Designing a minibinder against a bacterial transcriptional regulator

The site on this bacterial transcriptional regulator is a largely helical, hydrophobic surface bordered by arginines and glutamates. A binder has to cover the nonpolar middle while meeting both kinds of charge at the rim.

Target sequence: MQASAIRRVRGRVAVLKALAHPVRVQLIEQLSRGERCVCEIHAIVGSDLTTVSKHLSVLKSAGLVSDERRGQQVFYTLLVPCLNSFVECVDAVVSRRLSEALEARGMTLEATKR

Starting binder sequence: PPARRPSPEEIRAFRRAARRFMREAEREREEMRRRGARSRRPIEAVEALMDIALDLEEAFLSQ

Here is the predicted structure of the unmutated complex.
Amino acid sequence: MQASAIRRVRGRVAVLKALAHPVRVQLIEQLSRGERCVCEIHAIVGSDLTTVSKHLSVLKSAGLVSDERRGQQVFYTLLVPCLNSFVECVDAVVSRRLSEALEARGMTLEATKR
Amino acid sequence: PPARRPSPEEIRAFRRAARRFMREAEREREEMRRRGARSRRPIEAVEALMDIALDLEEAFLSQ
């Protein structure tokens, strides 16, 4: 296997792992609107600071965000703006599967509500 | 019973999202090449996303 092919597979896996968490998808959506300081991110996500920092570290390690210290604050910027449009592609697939699941279970769920 | 095929509206919605993504990805990749980014990670991420989107399109439309 060529070194370039191995690097391409590793890159794909790293990106997929970075996207595989609802908080990180939410962070990508927020950062697509512009840079945010860590305090703004914490307020938006509602998780504790340690949890938010862990998710940002995962995104940074994947090359999807960068950080910059400005005084006592740290600002995060999305390095790959098209990432939000990619999430929209995934949403289109997920919405179809959810619609199929609801149709298959609609009568069963209504019976359960009793 | 056979698996349900995507509706025409579902196909159009996916294609619209995929086309928008690919246009943005190509533009961003070209800009990164022109500027000579310090790290290769962002451009490699864009290329990975483009590969995944093509695989999704193939899988979604080949039902």

The binder has two helices. On the first, F14 and F21 lie against target V93 and F86, respectively, and R20 pairs with target E88. On the second, L49, I52 and A53 gather around target F86.

All structures here are computed, and every outcome is a prediction drawn from them, not a measurement. Each round makes substitutions in the parent, the best binder so far, and is compared with it.

1. P2N, E24->D and L49->M leave the modelled likelihood of binding about the same, so the parent stays. M49 keeps leucine's contacts with target V15, L83 and F86, and the shorter D24 still hydrogen-bonds to target S85. Both preserve their position's chemistry, while binder residue 2 has no steady contact.

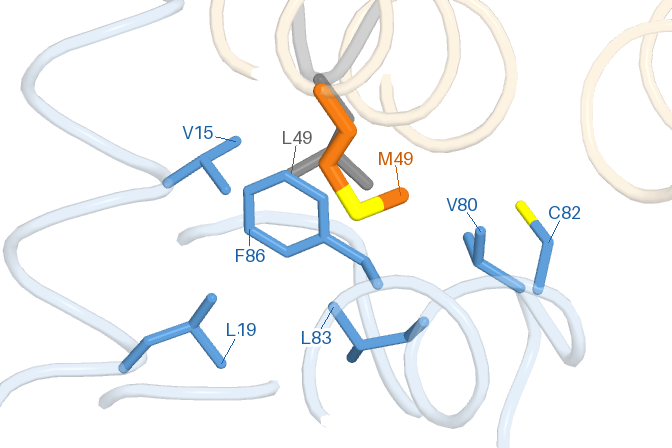
L49->M is shown with the old side chain gray, the new one orange, and target residues, including V15, L83 and F86, blue. In every panel, a dashed line is a polar contact in that particular model; the text follows the consensus of the predictions, so the two can differ.

2. With P2->N, A18->Y and E31->A, the binder is more likely to bind, by the model, and becomes the parent. Y18 only grazes target C89, as alanine did, and the other two positions stay off the interface. Binder L56 gains contact with target F86, but the substituted residues' contacts do not explain the improvement.

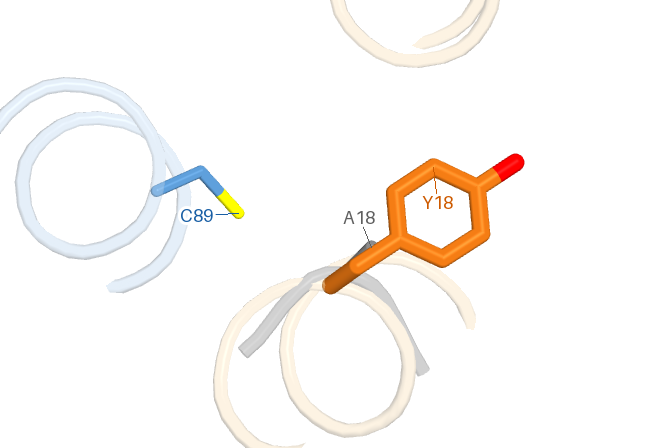
A18->Y is shown beside target C89.

3. R4->K, E24->D and L49->F make predicted binding less likely. K4 keeps a backbone hydrogen bond to target R96 but loses arginine's contact with target E100 and salt bridge to E103. F49 reaches further, to target L19 and L64, while binder L56 leaves target F86. Lost charge pairing or crowding could be responsible.

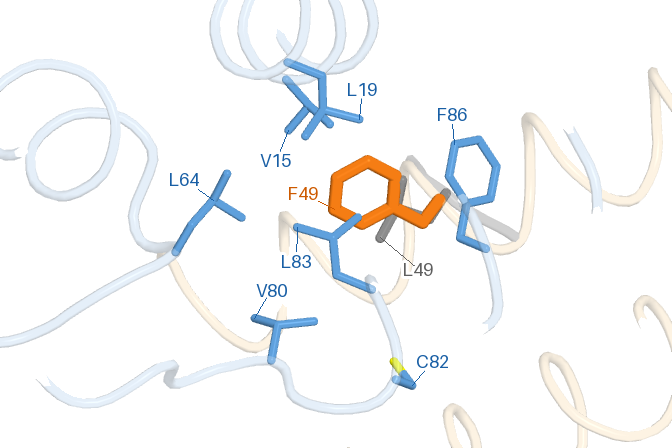
L49->F is shown among target V15, L19, L64 and F86.

4. The model rates F14->A, E24->D and A45->L less likely to bind. Removing the F14 ring gives up packing against target A92 and V93, plausibly exposing nonpolar surface. The larger L45 meets target G63 and V80, but binder R41 loses its hydrogen bond to the backbone of target S61.

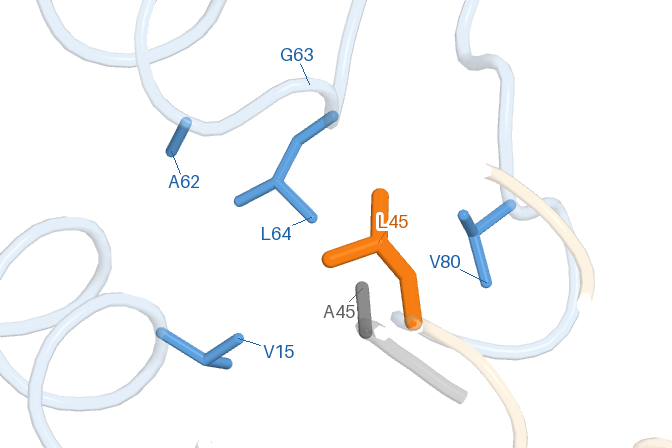
A45->L is shown near target G63, L64 and V80.

5. After R4->N, A17->N and F21->Y, binding is predicted to be far less likely. The binder cannot be placed reliably, so its new contacts are unknown. In the parent, A17 rests against target E88 and C89, and F21 against target C82, S85 and F86. Added polar groups may be costly to bury there.

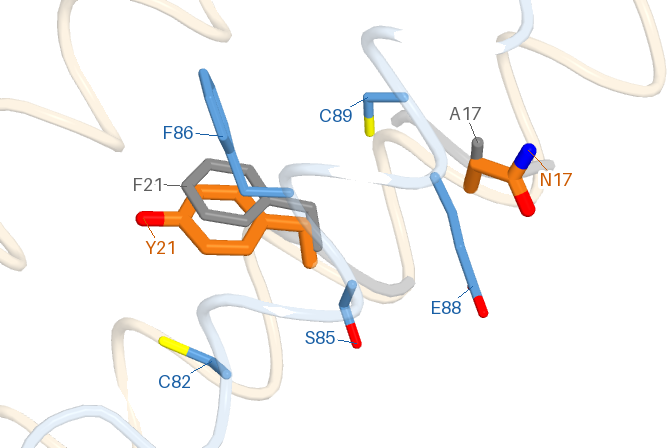
F21->Y and A17->N are shown with target C82, F86 and C89.

6. E10->F, R20->I and A25->T leave the binder far less likely to bind, by the model, with no dependable placement. Isoleucine cannot reproduce the salt bridge from R20 to target E88. The other substitutions add bulk where E10 meets target R96 and A25 meets target C82, so any could contribute.

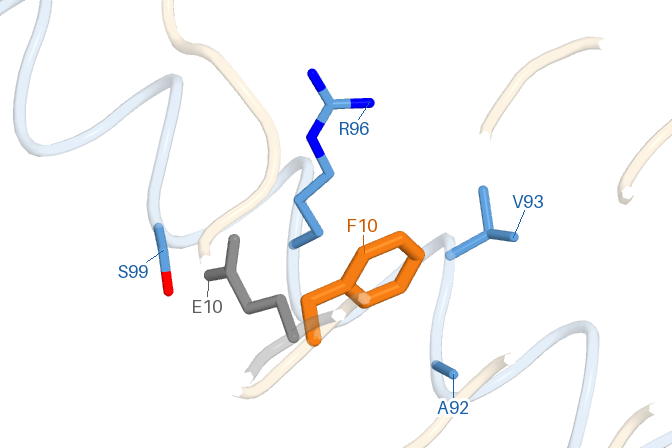
E10->F is shown laid onto the parent's pose, near target A92, V93 and R96.

7. For R5->H, E24->R and A53->D, the model finds binding far less likely and settles on no clear complex. D53 would put a carboxylate where alanine touches target F86, a probable desolvation cost. R24 also replaces the acid that hydrogen-bonds to target S85.

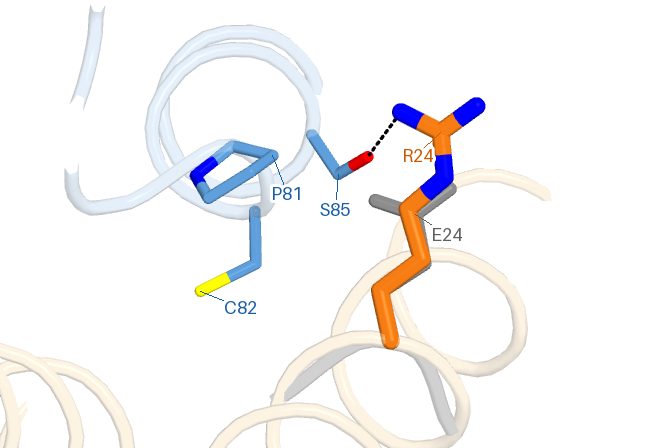
E24->R is shown beside target P81, C82 and S85.

8. Combining R20->Q, E28->I and L49->V makes modelled binding far less likely and the pose uncertain. Glutamine lacks the charge that pairs with target E88, and an isoleucine side chain cannot hydrogen-bond to the backbone of target C82 as E28 does. Valine may also underfill the space among target V15, L83 and F86.

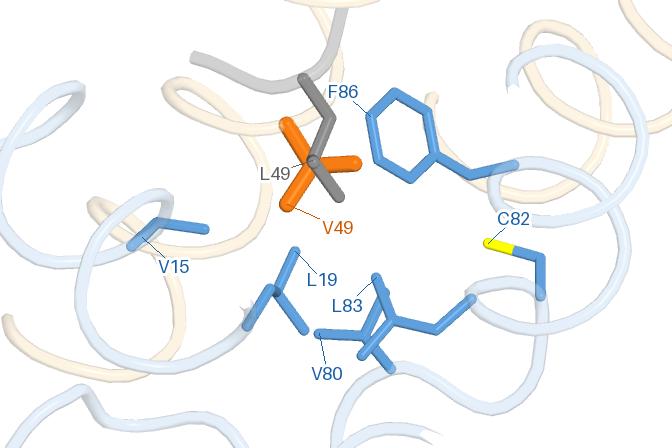
L49->V is shown among target V15, L83 and F86.

9. A17->K, P42->Q and D51->E give a design that is more likely to bind, by the model, and all three carry forward. Where proline simply rested on target L79, Q42 also contacts target V80 and hydrogen-bonds to the backbone of G63. K17 retains contact with target E88 and C89, and E51 keeps the salt bridge to target R12. Elsewhere, binder E10 pairs with target R96 and binder M32 meets target V80, though some packing on target C82 and G63 is lost. The new polar bonds may explain the gain, but no substitution is isolated.

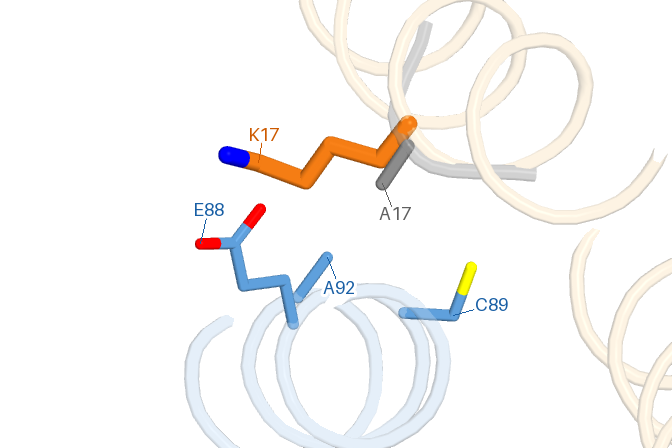
A17->K is shown with target E88, C89 and A92.

10. With R5->Q, A25->I and A53->F, predicted binding becomes far less likely, and no reliable pose emerges. Both alanines face the target, A25 near its C82 and A53 against its F86, so larger side chains may not fit.

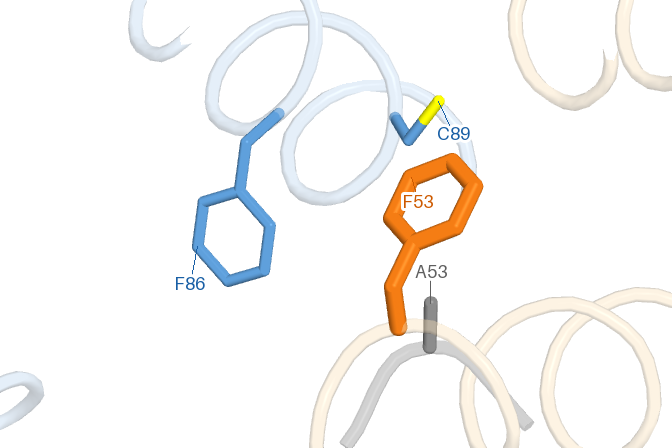
A53->F is shown beside target F86 and C89.

11. R20->H, F21->Y and E51->W are far less likely to support binding, by the model. Y21 keeps phenylalanine's contacts and adds target C89, but H20 and W51 forfeit the salt bridges to target E88 and R12. Those losses are a plausible cause, though the tyrosine hydroxyl may also cost something.

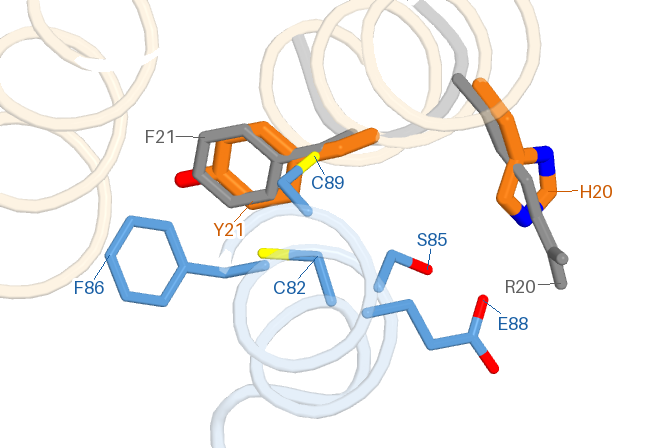
F21->Y and R20->H are shown with target S85, F86, E88 and C89.

12. The variant carrying A3->R, R4->I and A45->G is predicted to be less likely to bind. R3 brings positive charge close to target R97, suggesting repulsion, while I4 preserves the backbone hydrogen bond to target R96. Glycine may loosen the binder's second helix, where A53 loses contact with target F86.

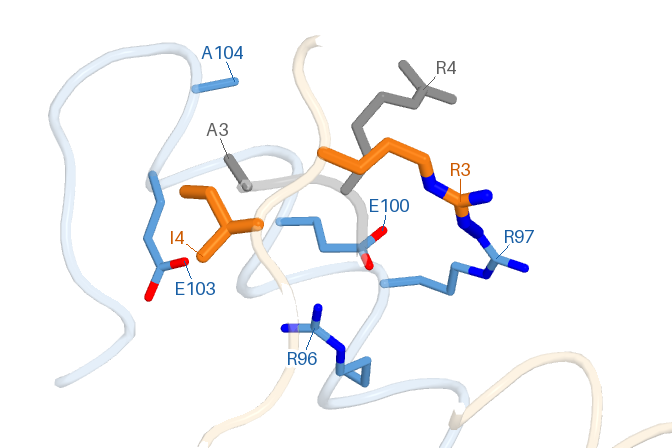
R4->I and A3->R are shown near target R96, R97 and E103.

13. Following Q42->N, E51->D and A53->Y, the model judges binding far less likely and cannot position the binder with confidence. Aspartate already served at position 51 in earlier parents, which points toward the other substitutions. N42 may fall short of target G63, and Y53 may crowd target F86.

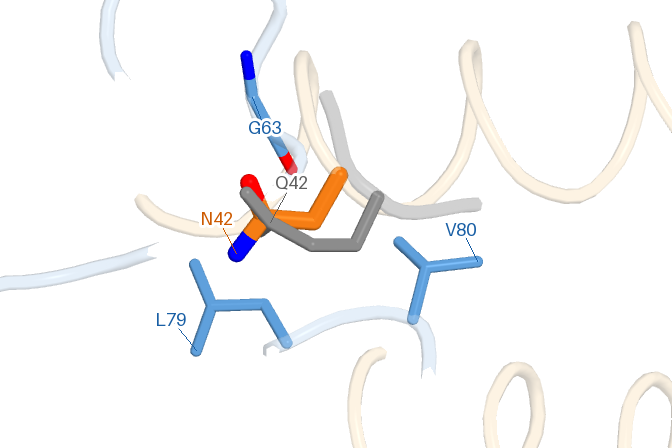
Q42->N is shown with target G63, L79 and V80.

14. E28->K, M32->L and A45->P lower the predicted likelihood of binding. K28 shifts to target L79, giving up contact with target P81 and the hydrogen bond to C82, and L32 no longer reaches target V80. P45 touches target G63 and L79, but proline may distort its helix.

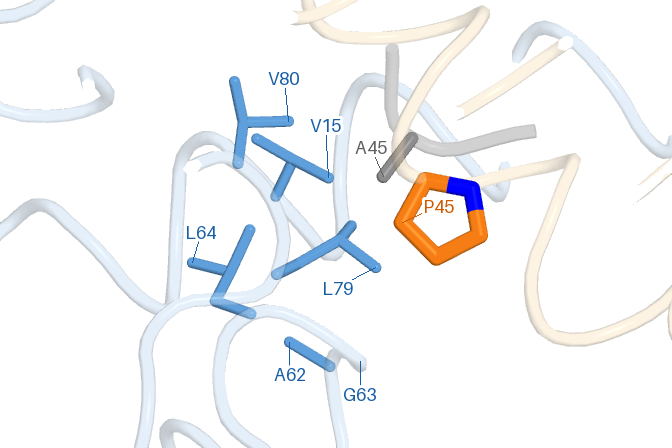
A45->P is shown near target G63, L79 and V80.

15. With K17->V, R41->K and L49->I, the binder is about as likely to bind, by the model, and the parent is retained. V17 still contacts target E88 and C89, and K41 preserves the hydrogen bond to target S61. I49 loses target V15 but holds L83 and F86, so the interface changes little.

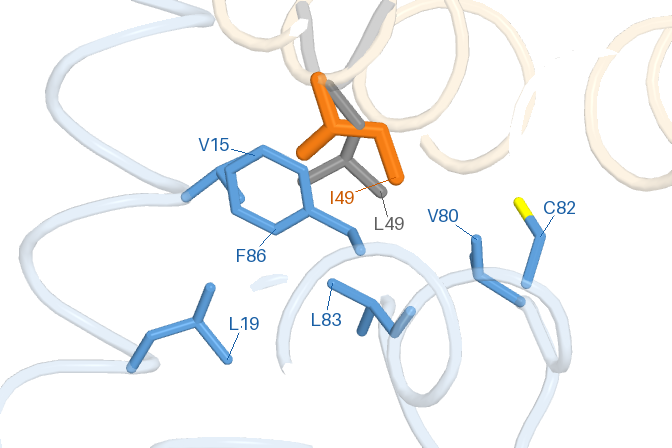
L49->I is shown among target V15, L83 and F86.

16. Under R5->Q, M32->Q and L56->V, modelled binding is less likely. Q32 trades packing on target V80 for a hydrogen bond to the backbone of L79. V56 brushes only target V93, where leucine also brushed V90, and binder position 5 stays marginal. Reduced nonpolar coverage may outweigh the new bond.

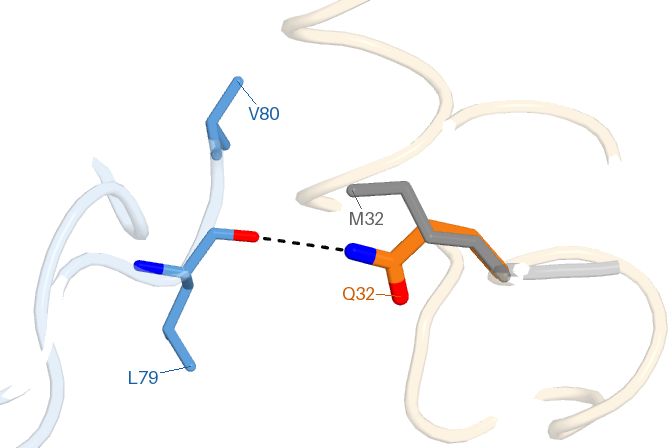
M32->Q is shown beside target L79 and V80.

17. R5->K, E24->I and L49->F make the design far less likely to bind, by the model. I24 touches target C82 but cannot hydrogen-bond to S85. F49 extends to target L19, L64 and V80, while binder M32 loses target V80 and binder E10 loses its salt bridge. As in round 3, the ring may gain contacts at the expense of fit elsewhere.

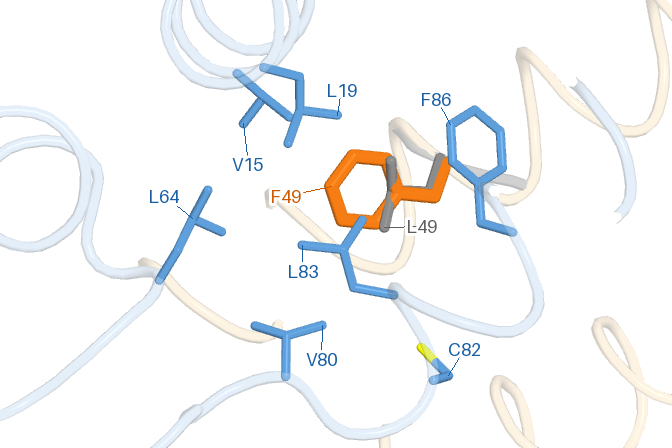
L49->F is shown among target L19, L64, V80 and F86.

18. For R20->Q, A25->G and L56->K, the prediction is a far lower likelihood of binding, without a trustworthy pose. Q20 again removes the charge facing target E88. Glycine may weaken the binder's first helix, and K56 introduces charge near the nonpolar target V90 and V93.

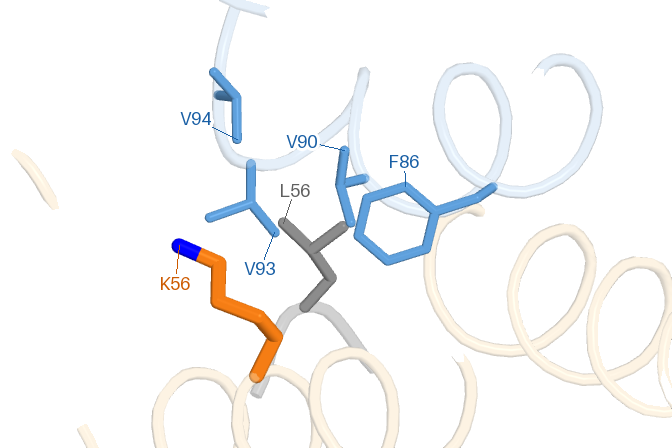
L56->K is shown near target F86, V90 and V93.

19. F21->I, E24->A and R41->I render binding far less likely in the model, and the arrangement of the complex is unresolved. Together they remove the ring lying against target F86 and the side chains that hydrogen-bond to target S85 and S61. Their separate costs cannot be told apart.

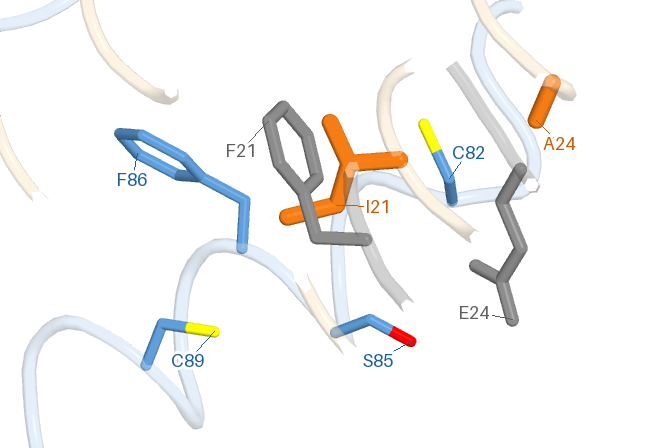
F21->I and E24->A are shown with target C82, S85 and F86.

The best design comes from round 9 and carries P2->N, A17->K, A18->Y, E31->A, P42->Q and D51->E. By the model, it is far more likely to bind than the starting binder, and its interface is predicted with confidence.

Final binder sequence: PNARRPSPEEIRAFRRKYRRFMREAEREREAMRRRGARSRRQIEAVEALMEIALDLEEAFLSQ

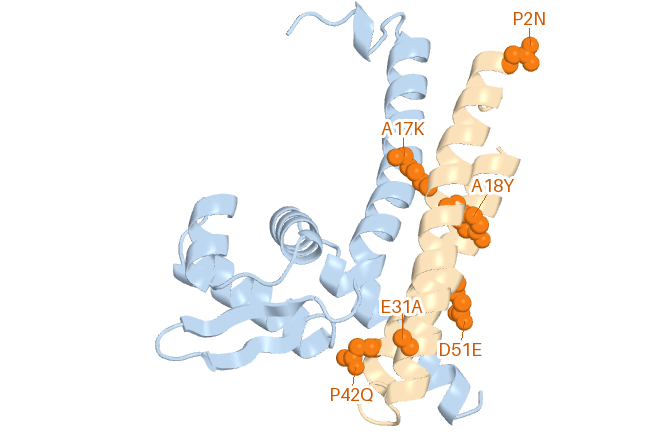
The final complex is shown with the target pale blue, the binder pale orange, and side chains that differ from the start as orange spheres.

The predictions favor a closely fitted nonpolar core around target F86, although grouped substitutions make each positional preference an inference. On the binder, this means phenylalanine at 21, isoleucine at 52, alanine at 53 and a medium-sized side chain at 49, where methionine and isoleucine appear to be tolerated in place of leucine. Binder F14 and M32 extend the coverage to target V93 and V80.

At the rim, the predictions favor complementary charges, with binder R20 facing target E88 and binder acids at 10 and 51 facing target R96 and R12. They also favor hydrogen-bonding side chains at binder 24, 28, 41 and 42, directed at target S85 and the backbone of C82, S61 and G63. They disfavor designs that lose these pairings, add bulk or charge at binder 53, place a ring at 49, or replace the alanines at 25 and 45.